# Fitting a minibinder to a plant D-aminoacyl-tRNA deacylase

The surface covered by this binder is mostly helical, with a few adjoining loops, and mixes charged, polar and hydrophobic side chains. It belongs to a D-aminoacyl-tRNA deacylase from Streptophytina, and the binder is a 65-residue protein with three helices. Every structure and every effect on binding described here is computed, not measured.

Target sequence: MNSVACPSCCSIIRTKHRSVSRRRAQVRAMRAIVQRVSSASVEVEGRIVSEIGPGLLVLVGVHESDTDSDADYICRKVLNMRLFPNETTGRAWDQSVVQKNYGVLLVSQFTLYGILKGNKPDFHVAMPPQKAKPFYASFVDRFRTSYNPDAIKDGVFGAMMKVNLVNDGPVTMQLDSSQPSKNAKDGMEEP

Starting binder: NEEDVLTEEEDEEFTELWHKLRQMLVERFGKEEARKRFAVVFEMENDREQFNEVKKMIKELEEQQ

Modelled complex:
Amino acid sequence: MNSVACPSCCSIIRTKHRSVSRRRAQVRAMRAIVQRVSSASVEVEGRIVSEIGPGLLVLVGVHESDTDSDADYICRKVLNMRLFPNETTGRAWDQSVVQKNYGVLLVSQFTLYGILKGNKPDFHVAMPPQKAKPFYASFVDRFRTSYNPDAIKDGVFGAMMKVNLVNDGPVTMQLDSSQPSKNAKDGMEEP
Amino acid sequence: NEEDVLTEEEDEEFTELWHKLRQMLVERFGKEEARKRFAVVFEMENDREQFNEVKKMIKELEEQQ
């Protein structure tokens, strides 16, 4: 049984988009790909520069329009999402990375904003590096202020990084700091 | 159980209050003590309880100024 008839879903929103030009407008949110890992590490120039055991690997894209509010949203969600079982009760999807006292490895990944022009990627909507570097440093600091700073690891911003991971599950989540409009149900009352 | 889930508007407000609380705690107590005090929020059962606890903590800090 597929999503053939889901009239209460986003399919109604798609039917309101009649213009081809609208499909390129909408990557204006901070993004993260969150993977549950038994281990992960970052290697730069043949050396491991950061690593975690069990925890979360978080690939983070920063959009040119991102603000502190976007960073706060991603940070809150990553630290609170319940991706781990409660080993005492056996309950699945019950514990956050913080409740497990596990690690978080943060890696800057501007290519999450890749747009194909033919077969070539274009990344013009990603925050420019000179602005992104301090923004990303502040983002990492949010984690360290909110949770055990020794459990928060990061890569080297701007470096060529080899990222090693063992995805445990697998479990992969996508976060986007933009949110669906609460007015999707009330679409007839647009100003 | 579904009543413990925040609305989209509440979730947006929660992000703002989360940031506000973190900043208030850092400014008043420094990063290490802020982290310890903030840890209470992570132990709440659901988003609704976290949201309520964050609001409560902000109100208490504002009254103590």
């Amino acid at each position: 049984m597929n999503s053939v008839a889901c009239p209460s879903c986003c399919s109604i929103i798609r039917t309101k988009h009649r213009s081809v030009s609208r499909r390129r407008a909408q990557v204006r949110a901070m993004r993260a790909i969150v993977q549950r890992v038994s281990s992960a590490s970052v290697e730069v120039e043949g050396r491991i520069v950061s690593e975690i055991g069990p925890g979360l690997l978080v690939l983070v894209g920063v959009h040119e329009s991102d603000t502190d509010s976007d960073a706060d949203y991603i940070c809150r969600k990553v630290l609170n999402m319940r991706l781990f079982p409660n080993e005492t009760t056996g309950r699945a999807w019950d514990q956050s990375v913080v409740q497990k006292n596990y690690g978080v490895l943060l890696v800057s990944q501007f290519t999450l904003y890749g747009i194909l022009k033919g077969n070539k990627p274009d990344f013009h909507v990603a925050m420019p590096p000179q602005k992104a570097k301090p923004f990303y440093a502040s983002f990492v600091d949010r984690f360290r202020t909110s949770y055990n700073p020794d459990a928060i690891k990061d890569g080297v911003f701007g470096a060529m990084m080899k990222v090693n991971l063992v995805n445990d599950g697998p479990v992969t989540m996508q976060l986007d700091s933009s949110q669906p409009s609460k007015n999707a149900k009330d679409g007839m009352e647009e100003p | 159980n579904e009543e413990d889930v925040l609305t989209e508007e509440e979730d947006e407000e929660f992000t703002e209050l989360w940031h506000k609380l973190r900043q208030m705690l850092v400014e008043r107590f420094g990063k290490e003590e802020a982290r310890k005090r903030f840890a209470v929020v992570f132990e709440m059962e659901n988003d609704r309880e976290q949201f309520n606890e964050v609001k409560k903590m902000i109100k208490e800090l504002e009254e103590q100024q």

At the outset, binder helix 1 runs across the target's Asp72, Tyr73, Arg76 and Lys77. Helix 2 reaches the target's stretch from Asp141 to Pro149 and a patch formed by Leu79, Asn80 and Val98. The following loop and helix 3 meet the target's Arg82 and Asn80. Each trial mutates the parent, meaning the best binder so far, and is compared with it.

## Trial 1: p.Arg35Lys + p.Glu43Ile

What happens when helix 2 takes lysine at 35 and isoleucine at 43? The pair is predicted to impair binding severely. Binder Arg35 lies against the target's Tyr147, Asn148 and Pro149, whereas lysine reaches only Pro149. Ile43 loses the glutamate's faint contact with target Gln99. Arginine's broad, flat tip may cover this loop better, although the two mutations cannot be separated.

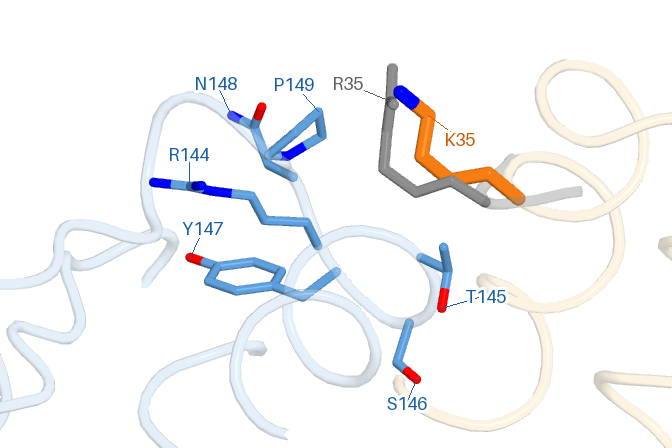
p.Arg35Lys beside target Tyr147, Asn148 and Pro149, with the old side chain in gray, the new one in orange and target residues in blue. Each close-up shows one of several predicted models, with close polar atoms joined by dashes; a bond that most other predictions lack is treated as absent in the text.

## Trial 2: p.Glu8Val + p.Gln50His

How does the binder fare with valine at 8 in helix 1 and histidine at 50 in helix 3? It is about level with the parent by the score. Val8 rests on target Ala184 instead of Pro180, and His50 only grazes target Asn80, to which glutamine makes a hydrogen bond. Binder Arg22 and Lys31 gain contacts with target Thr145, so losses and gains may cancel. The parent stays.

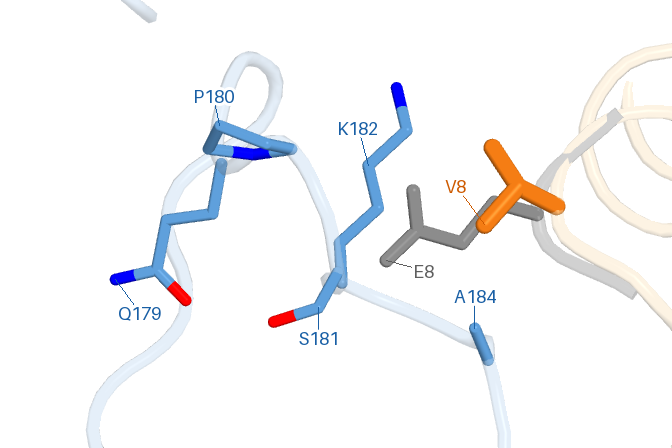
p.Glu8Val with target Pro180 and Ala184.

## Trial 3: p.Lys31Arg

Does it matter which basic residue occupies position 31 in helix 2? Arginine outperforms lysine in silico. It keeps the salt bridge to target Asp141 and adds a hydrogen bond to target Thr145. Its guanidinium group has several donors, which probably lets it serve both partners at once. The mutation is carried forward.

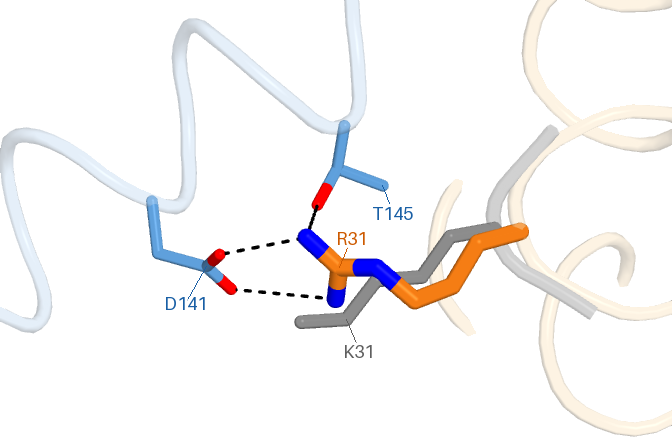
p.Lys31Arg with target Asp141 and Thr145.

## Trial 4: p.Phe42Trp

What does a larger ring do at position 42 of helix 2? Tryptophan is computed to be unfavorable. Like phenylalanine, it sits against the target's Leu79, Asn80, Val98 and Ser146. It gains a hydrogen bond to the Ser146 backbone, but the backbone hydrogen bond to target Gln99 disappears. The extra bulk may shift the main chain out of position.

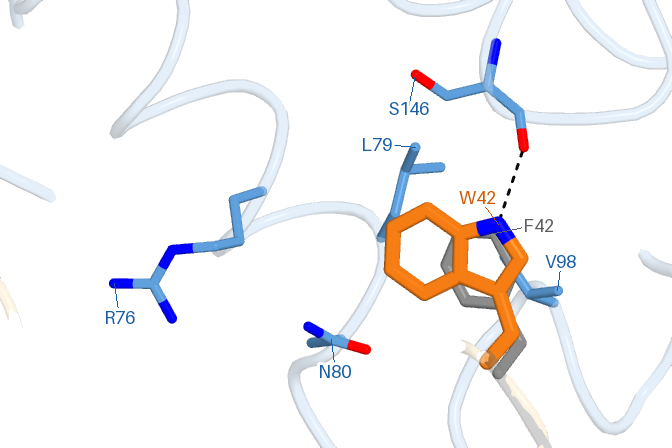
p.Phe42Trp among target Leu79, Asn80, Val98 and Ser146.

## Trial 5: p.His19Met + p.Phe42Tyr

What follows from methionine at 19 in helix 1 together with tyrosine at 42? This combination is predicted to improve binding. Met19 gives up histidine's hydrogen bond to target Asp72 but lies along both Asp68 and Asp72, and binder Glu16 gains a hydrogen bond to target Ser69.

Tyr42 remains against the target's Leu79, Asn80 and Val98. It bonds to the Ser146 backbone, as tryptophan does, while keeping the backbone bond to Gln99. A single ring with a hydroxyl seems to suit the site, though Met19 may share the credit. Both mutations enter the parent.

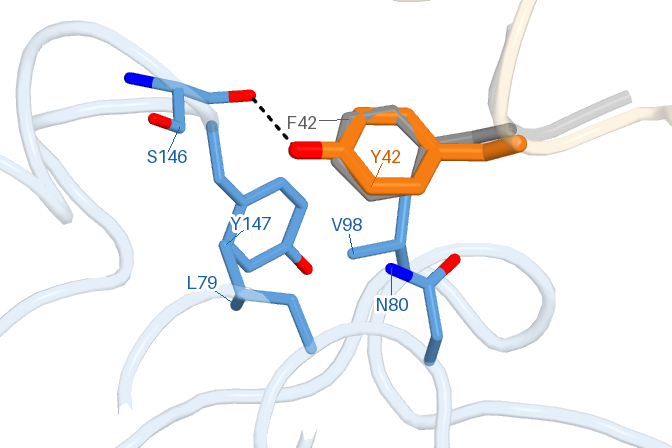
p.Phe42Tyr among target Leu79, Asn80, Val98 and Ser146.

## Trial 6: p.Glu12Ala + p.Asp47Glu

What is the effect of shortening residue 12 in helix 1 and lengthening residue 47 in helix 3? The new design is superior by the score. Position 12 has no lasting target contact before or after. Binder Asp47 hardly reaches target Lys77, but glutamate, one methylene longer, forms salt bridges with both Arg76 and Lys77. That reach is the likelier explanation, although alanine could also help by stabilizing its helix. Both are kept.

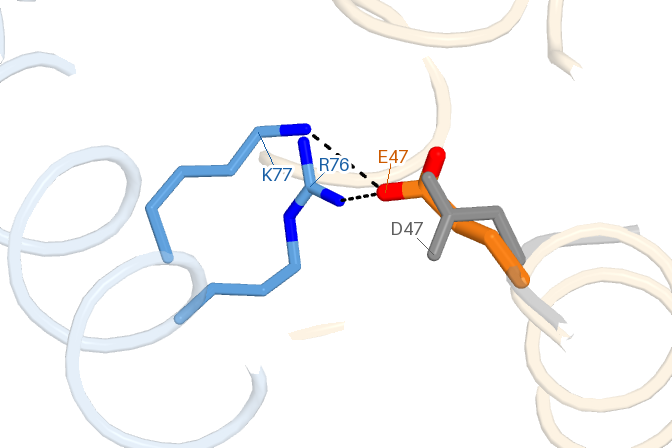
p.Asp47Glu with target Arg76 and Lys77.

## Trial 7: p.Val26Thr

Can threonine stand in for the similarly shaped valine at 26 in helix 1? The variant underperforms in silico. Valine's slight contact with target Thr145 vanishes. Binder Arg22 and Arg31 also lose contacts with Thr145, and binder Phe38 leaves target Ser146. Valine may act as a nonpolar support for these side chains, a role less suited to a hydroxyl.

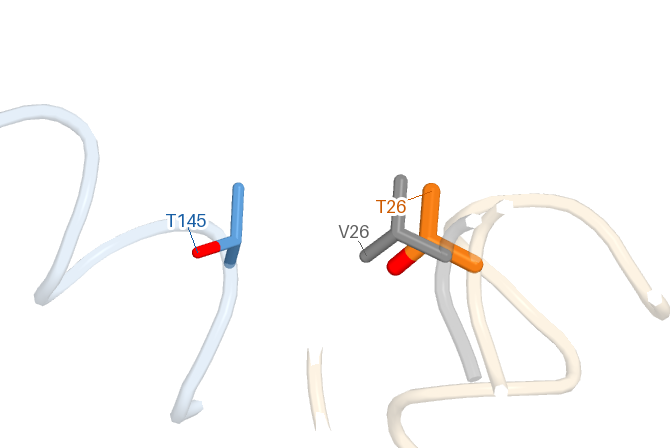
p.Val26Thr near target Thr145.

## Trial 8: p.Phe14Val + p.Arg22Tyr

How does helix 1 respond to valine at 14 and tyrosine at 22? The result is far inferior by the score, and the binder can no longer be placed reliably. In the parent, Phe14 leans on target Arg76, while Arg22 forms a salt bridge with target Asp72 and lies against Arg142, Thr145 and Ser146. Losing the ring, the charge or both could be responsible.

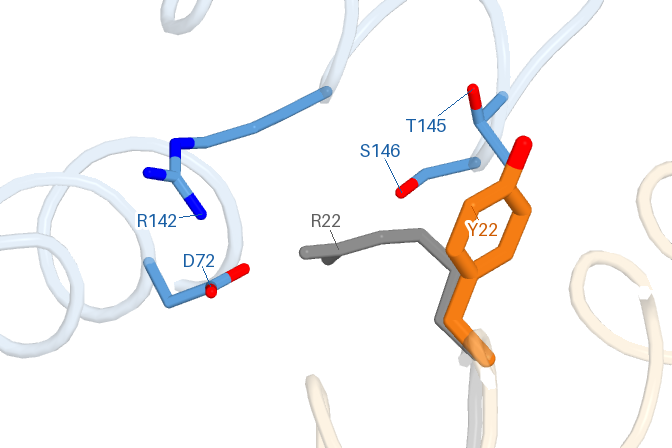
p.Arg22Tyr overlaid on the parent's pose, with target Asp72, Arg142, Thr145 and Ser146.

## Trial 9: p.Asp4Asn + p.Gln23Lys

What comes of asparagine at 4 in the opening loop and lysine at 23 in helix 1? Together they are predicted to impair binding. Neither position holds a stable target contact in either design. Elsewhere, binder Glu16 loses its bond to target Ser69, and Arg22 and Arg31 lose contacts with target Thr145. Both mutations make the binder more positive, but any route to those losses is indirect.

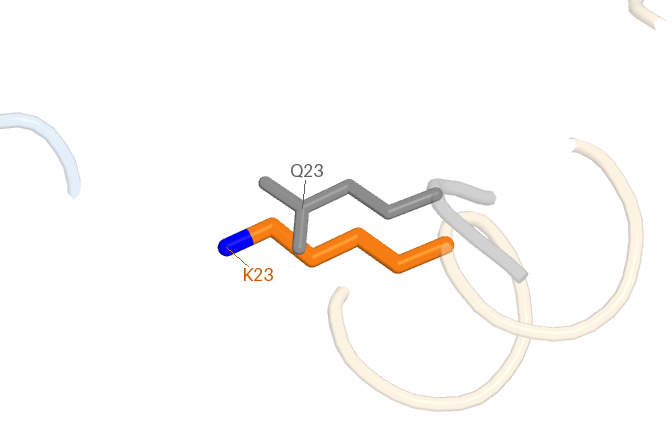
p.Gln23Lys, with no target residue close enough to draw.

## Trial 10: p.Gln23Lys + p.Phe29Tyr

And if lysine at 23 is paired with tyrosine at 29, also in helix 1? This pairing is computed to be unfavorable. Neither residue engages the target, yet the bonds from binder Glu16 to target Ser69 and binder Arg31 to target Thr145 are again lost. Met19 also leaves target Asp68, while Arg22 gains a bond to Thr145. The recurring losses cast suspicion on Lys23, although it is never tested alone.

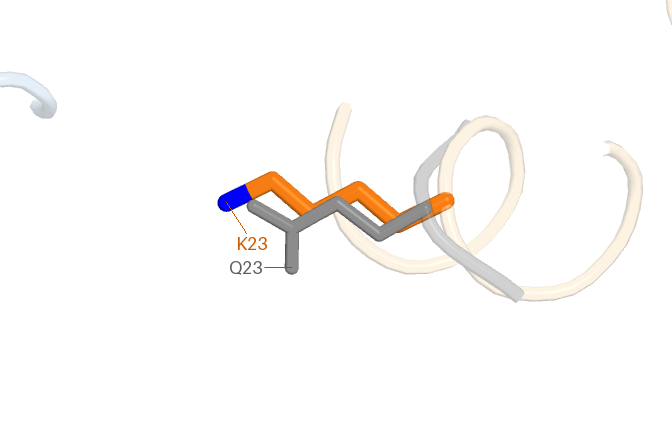
p.Gln23Lys, with no target residue within drawing range.

## Trial 11: p.Phe14Tyr + p.Tyr42Gln

What results from tyrosine at 14 and glutamine at 42? The design underperforms by a wide margin in silico. Tyr14 still leans on target Arg76. Gln42 retains target Val98 and the bond to the Ser146 backbone, but loses its packing on Leu79, Asn80 and Ser146 and its backbone bond to Gln99. Binder Gln50 also lets go of target Asn80. This suggests that a hydrogen bond cannot replace the ring's surface, though Tyr14 may contribute to the decline.

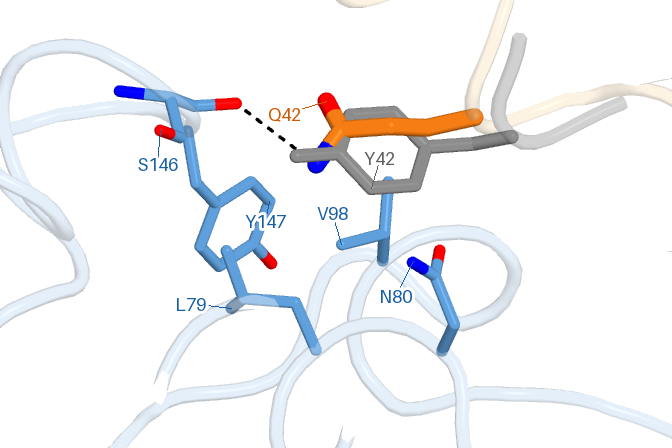
p.Tyr42Gln among target Leu79, Asn80, Val98 and Ser146.

## Trial 12: p.Glu63Ala

Does removing an acid near the end of helix 3 make a difference? The mutation is computed to be essentially neutral. Neither glutamate nor alanine makes a persistent target contact here, which fits that result. The parent keeps Glu63.

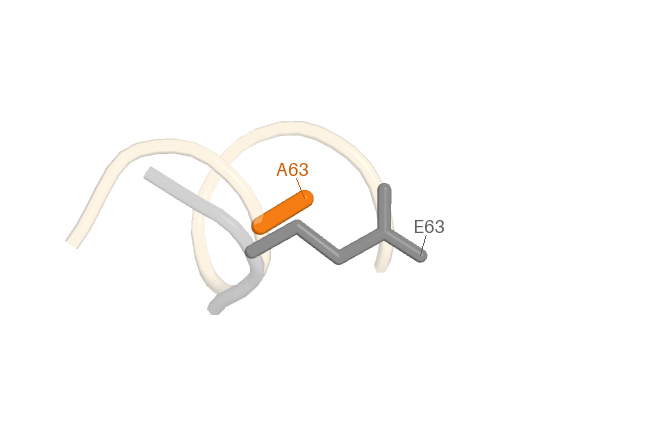
p.Glu63Ala, with no target residue near enough to show.

## Trial 13: p.Trp18Leu + p.Arg31Gln

How do leucine at 18 in helix 1 and glutamine at 31 in helix 2 perform? They are computed to be strongly unfavorable. Leu18 still meets target Arg76, but has no aromatic face to offer its positive charge. Uncharged Gln31 loses both the salt bridge to target Asp141 and the bond to Thr145. New hydrogen bonds from binder Arg22 to target Thr145 and Ser146 evidently do not compensate. Either mutation could account for much of the drop.

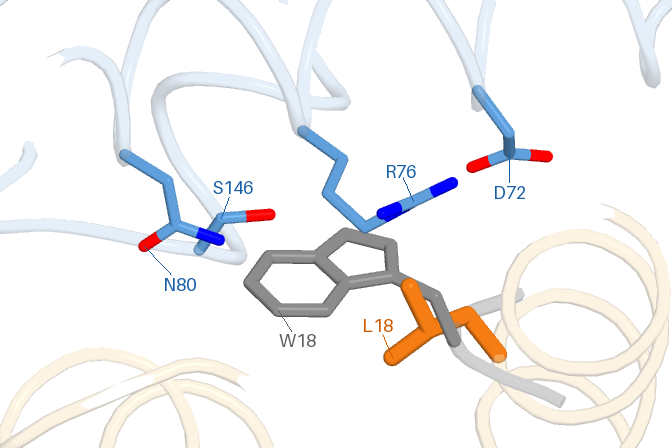
p.Trp18Leu with target Asp72, Arg76, Asn80 and Ser146.

## Trial 14: p.Thr15Tyr + p.Glu45Val

What about tyrosine at 15 in helix 1 and valine at 45 in the loop after helix 2? Predicted binding is greatly impaired, and no dependable binding pose emerges. The parent's Thr15 nestles against target Asp72 and Tyr73 and hydrogen-bonds to Arg76, so tyrosine may be too large. Binder Glu45 makes a backbone hydrogen bond to target Arg82, which a branched valine might disturb by reshaping the loop. Both explanations remain tentative.

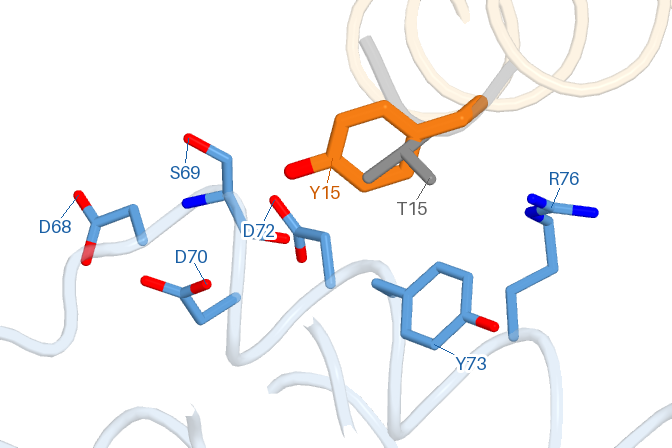
p.Thr15Tyr with target Asp72, Tyr73 and Arg76.

## Trial 15: p.Arg22Lys + p.Glu47Arg

Where do lysine at 22 and arginine at 47 leave the design? It falls far below the parent by the score, with its placement on the target uncertain. Arg47 replaces the acid paired with target Arg76 and Lys77 by a like charge, making repulsion a plausible cause. Lys22 could in principle still pair with target Asp72, but has less surface to lay against Arg142, Thr145 and Ser146. Their separate effects are unknown.

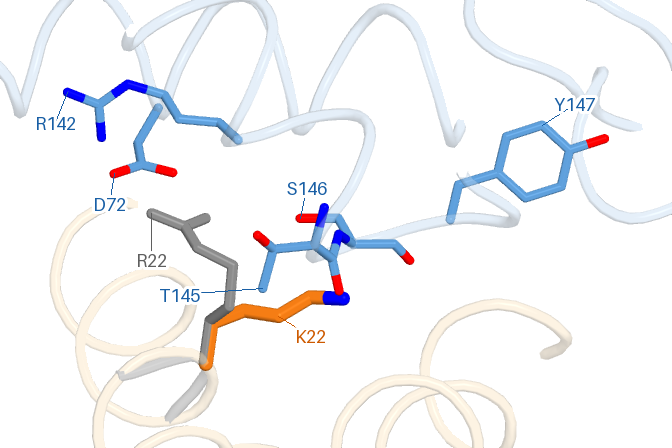
p.Arg22Lys overlaid on the parent's pose, with target Asp72, Arg142, Thr145 and Ser146.

## Trial 16: p.Arg35Gly + p.Tyr42Arg

What happens when helix 2 carries glycine at 35 and arginine at 42? The variant is markedly inferior by the score. Glycine abandons the target's Tyr147 and Pro149 and may loosen the helix. Arg42 touches target Val98 and Tyr147, but loses Leu79, Asn80 and both of tyrosine's hydrogen bonds. Binder Arg31 and Met44 lose their bonds to target Thr145 and Arg82, respectively, while Glu47 gains one to Asn80. Helix 2 appears to be weakened at two anchoring points.

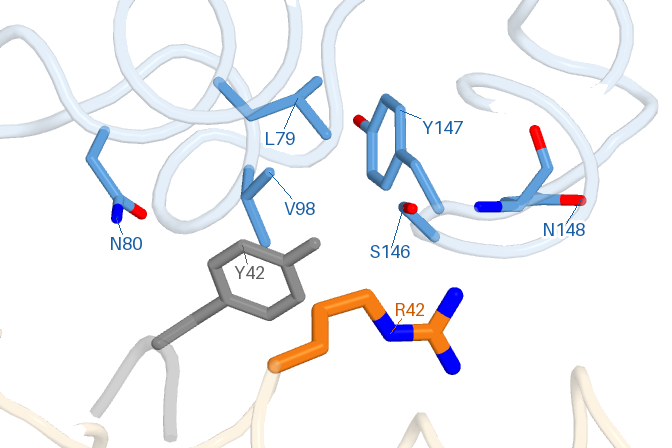
p.Tyr42Arg among target Leu79, Asn80, Val98, Ser146 and Tyr147.

## Trial 17: p.Glu53Leu

What does a hydrophobic residue do at 53 in helix 3? Leucine is predicted to leave binding about unchanged. Like the glutamate, it has no regular contact with the target, so its nonpolar surface adds nothing to the interface. It is not adopted.

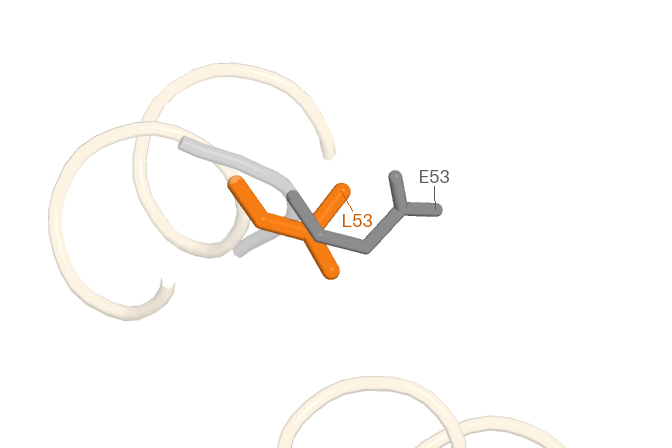
p.Glu53Leu, with no target residue close enough to include.

## Trial 18: p.Phe14Trp

How does tryptophan compare with phenylalanine at 14 in helix 1? It underperforms in silico. Both rings lean on target Arg76, so the contacts do not explain the difference.

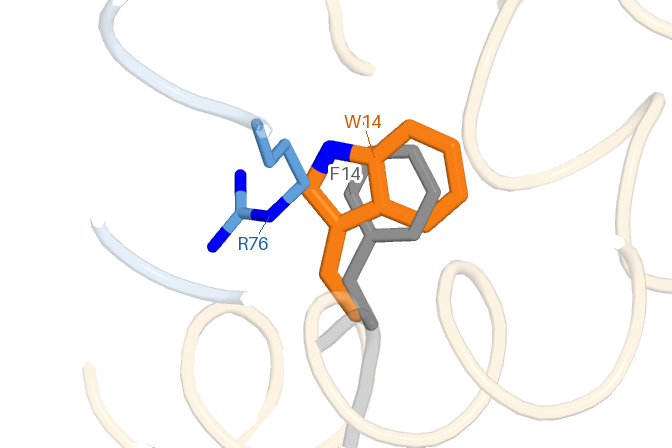
p.Phe14Trp beside target Arg76.

## The resulting binder

The best design is the one from trial 6, carrying p.Glu12Ala + p.His19Met + p.Lys31Arg + p.Phe42Tyr + p.Asp47Glu. It is far superior to the starting binder by the score, and its interface is predicted with confidence.

Final binder: NEEDVLTEEEDAEFTELWMKLRQMLVERFGREEARKRFAVVYEMENEREQFNEVKKMIKELEEQQ

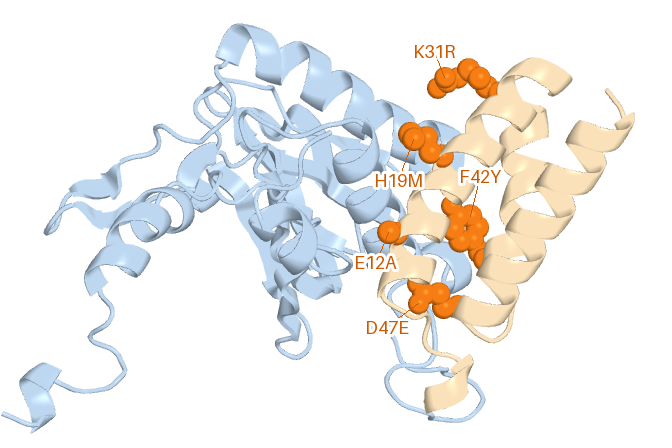
The whole final complex, with the target in pale blue, the binder in pale orange and side chains that differ from the start as orange spheres.

## What this target asks of a binder

Around the target's Arg76 and Lys77, the predictions favor acids that can reach them, at binder positions 11 and 47, along with Phe14, Trp18 and a small polar Thr15. They favor binder Arg22 facing target Asp72, with Met19 alongside, and binder Arg31 linking target Asp141 and Thr145. Binder Arg35 covers target Tyr147 and Pro149, while the loop at 44 and 45 holds target Arg82 through backbone bonds.

The target's Leu79, Asn80 and Val98 patch is best served by a single aromatic ring at binder position 42, with tyrosine also bonding to the Ser146 backbone. Nonpolar Val26 appears to support the interface from behind.

The predictions argue against tryptophan at 14 or 42 and threonine at 26. With less certainty, because these mutations come in pairs, they also disfavor a nonaromatic residue at 42, bulk at 15, positive charge at 23 or 47, and the loss of arginine at 22, 31 or 35.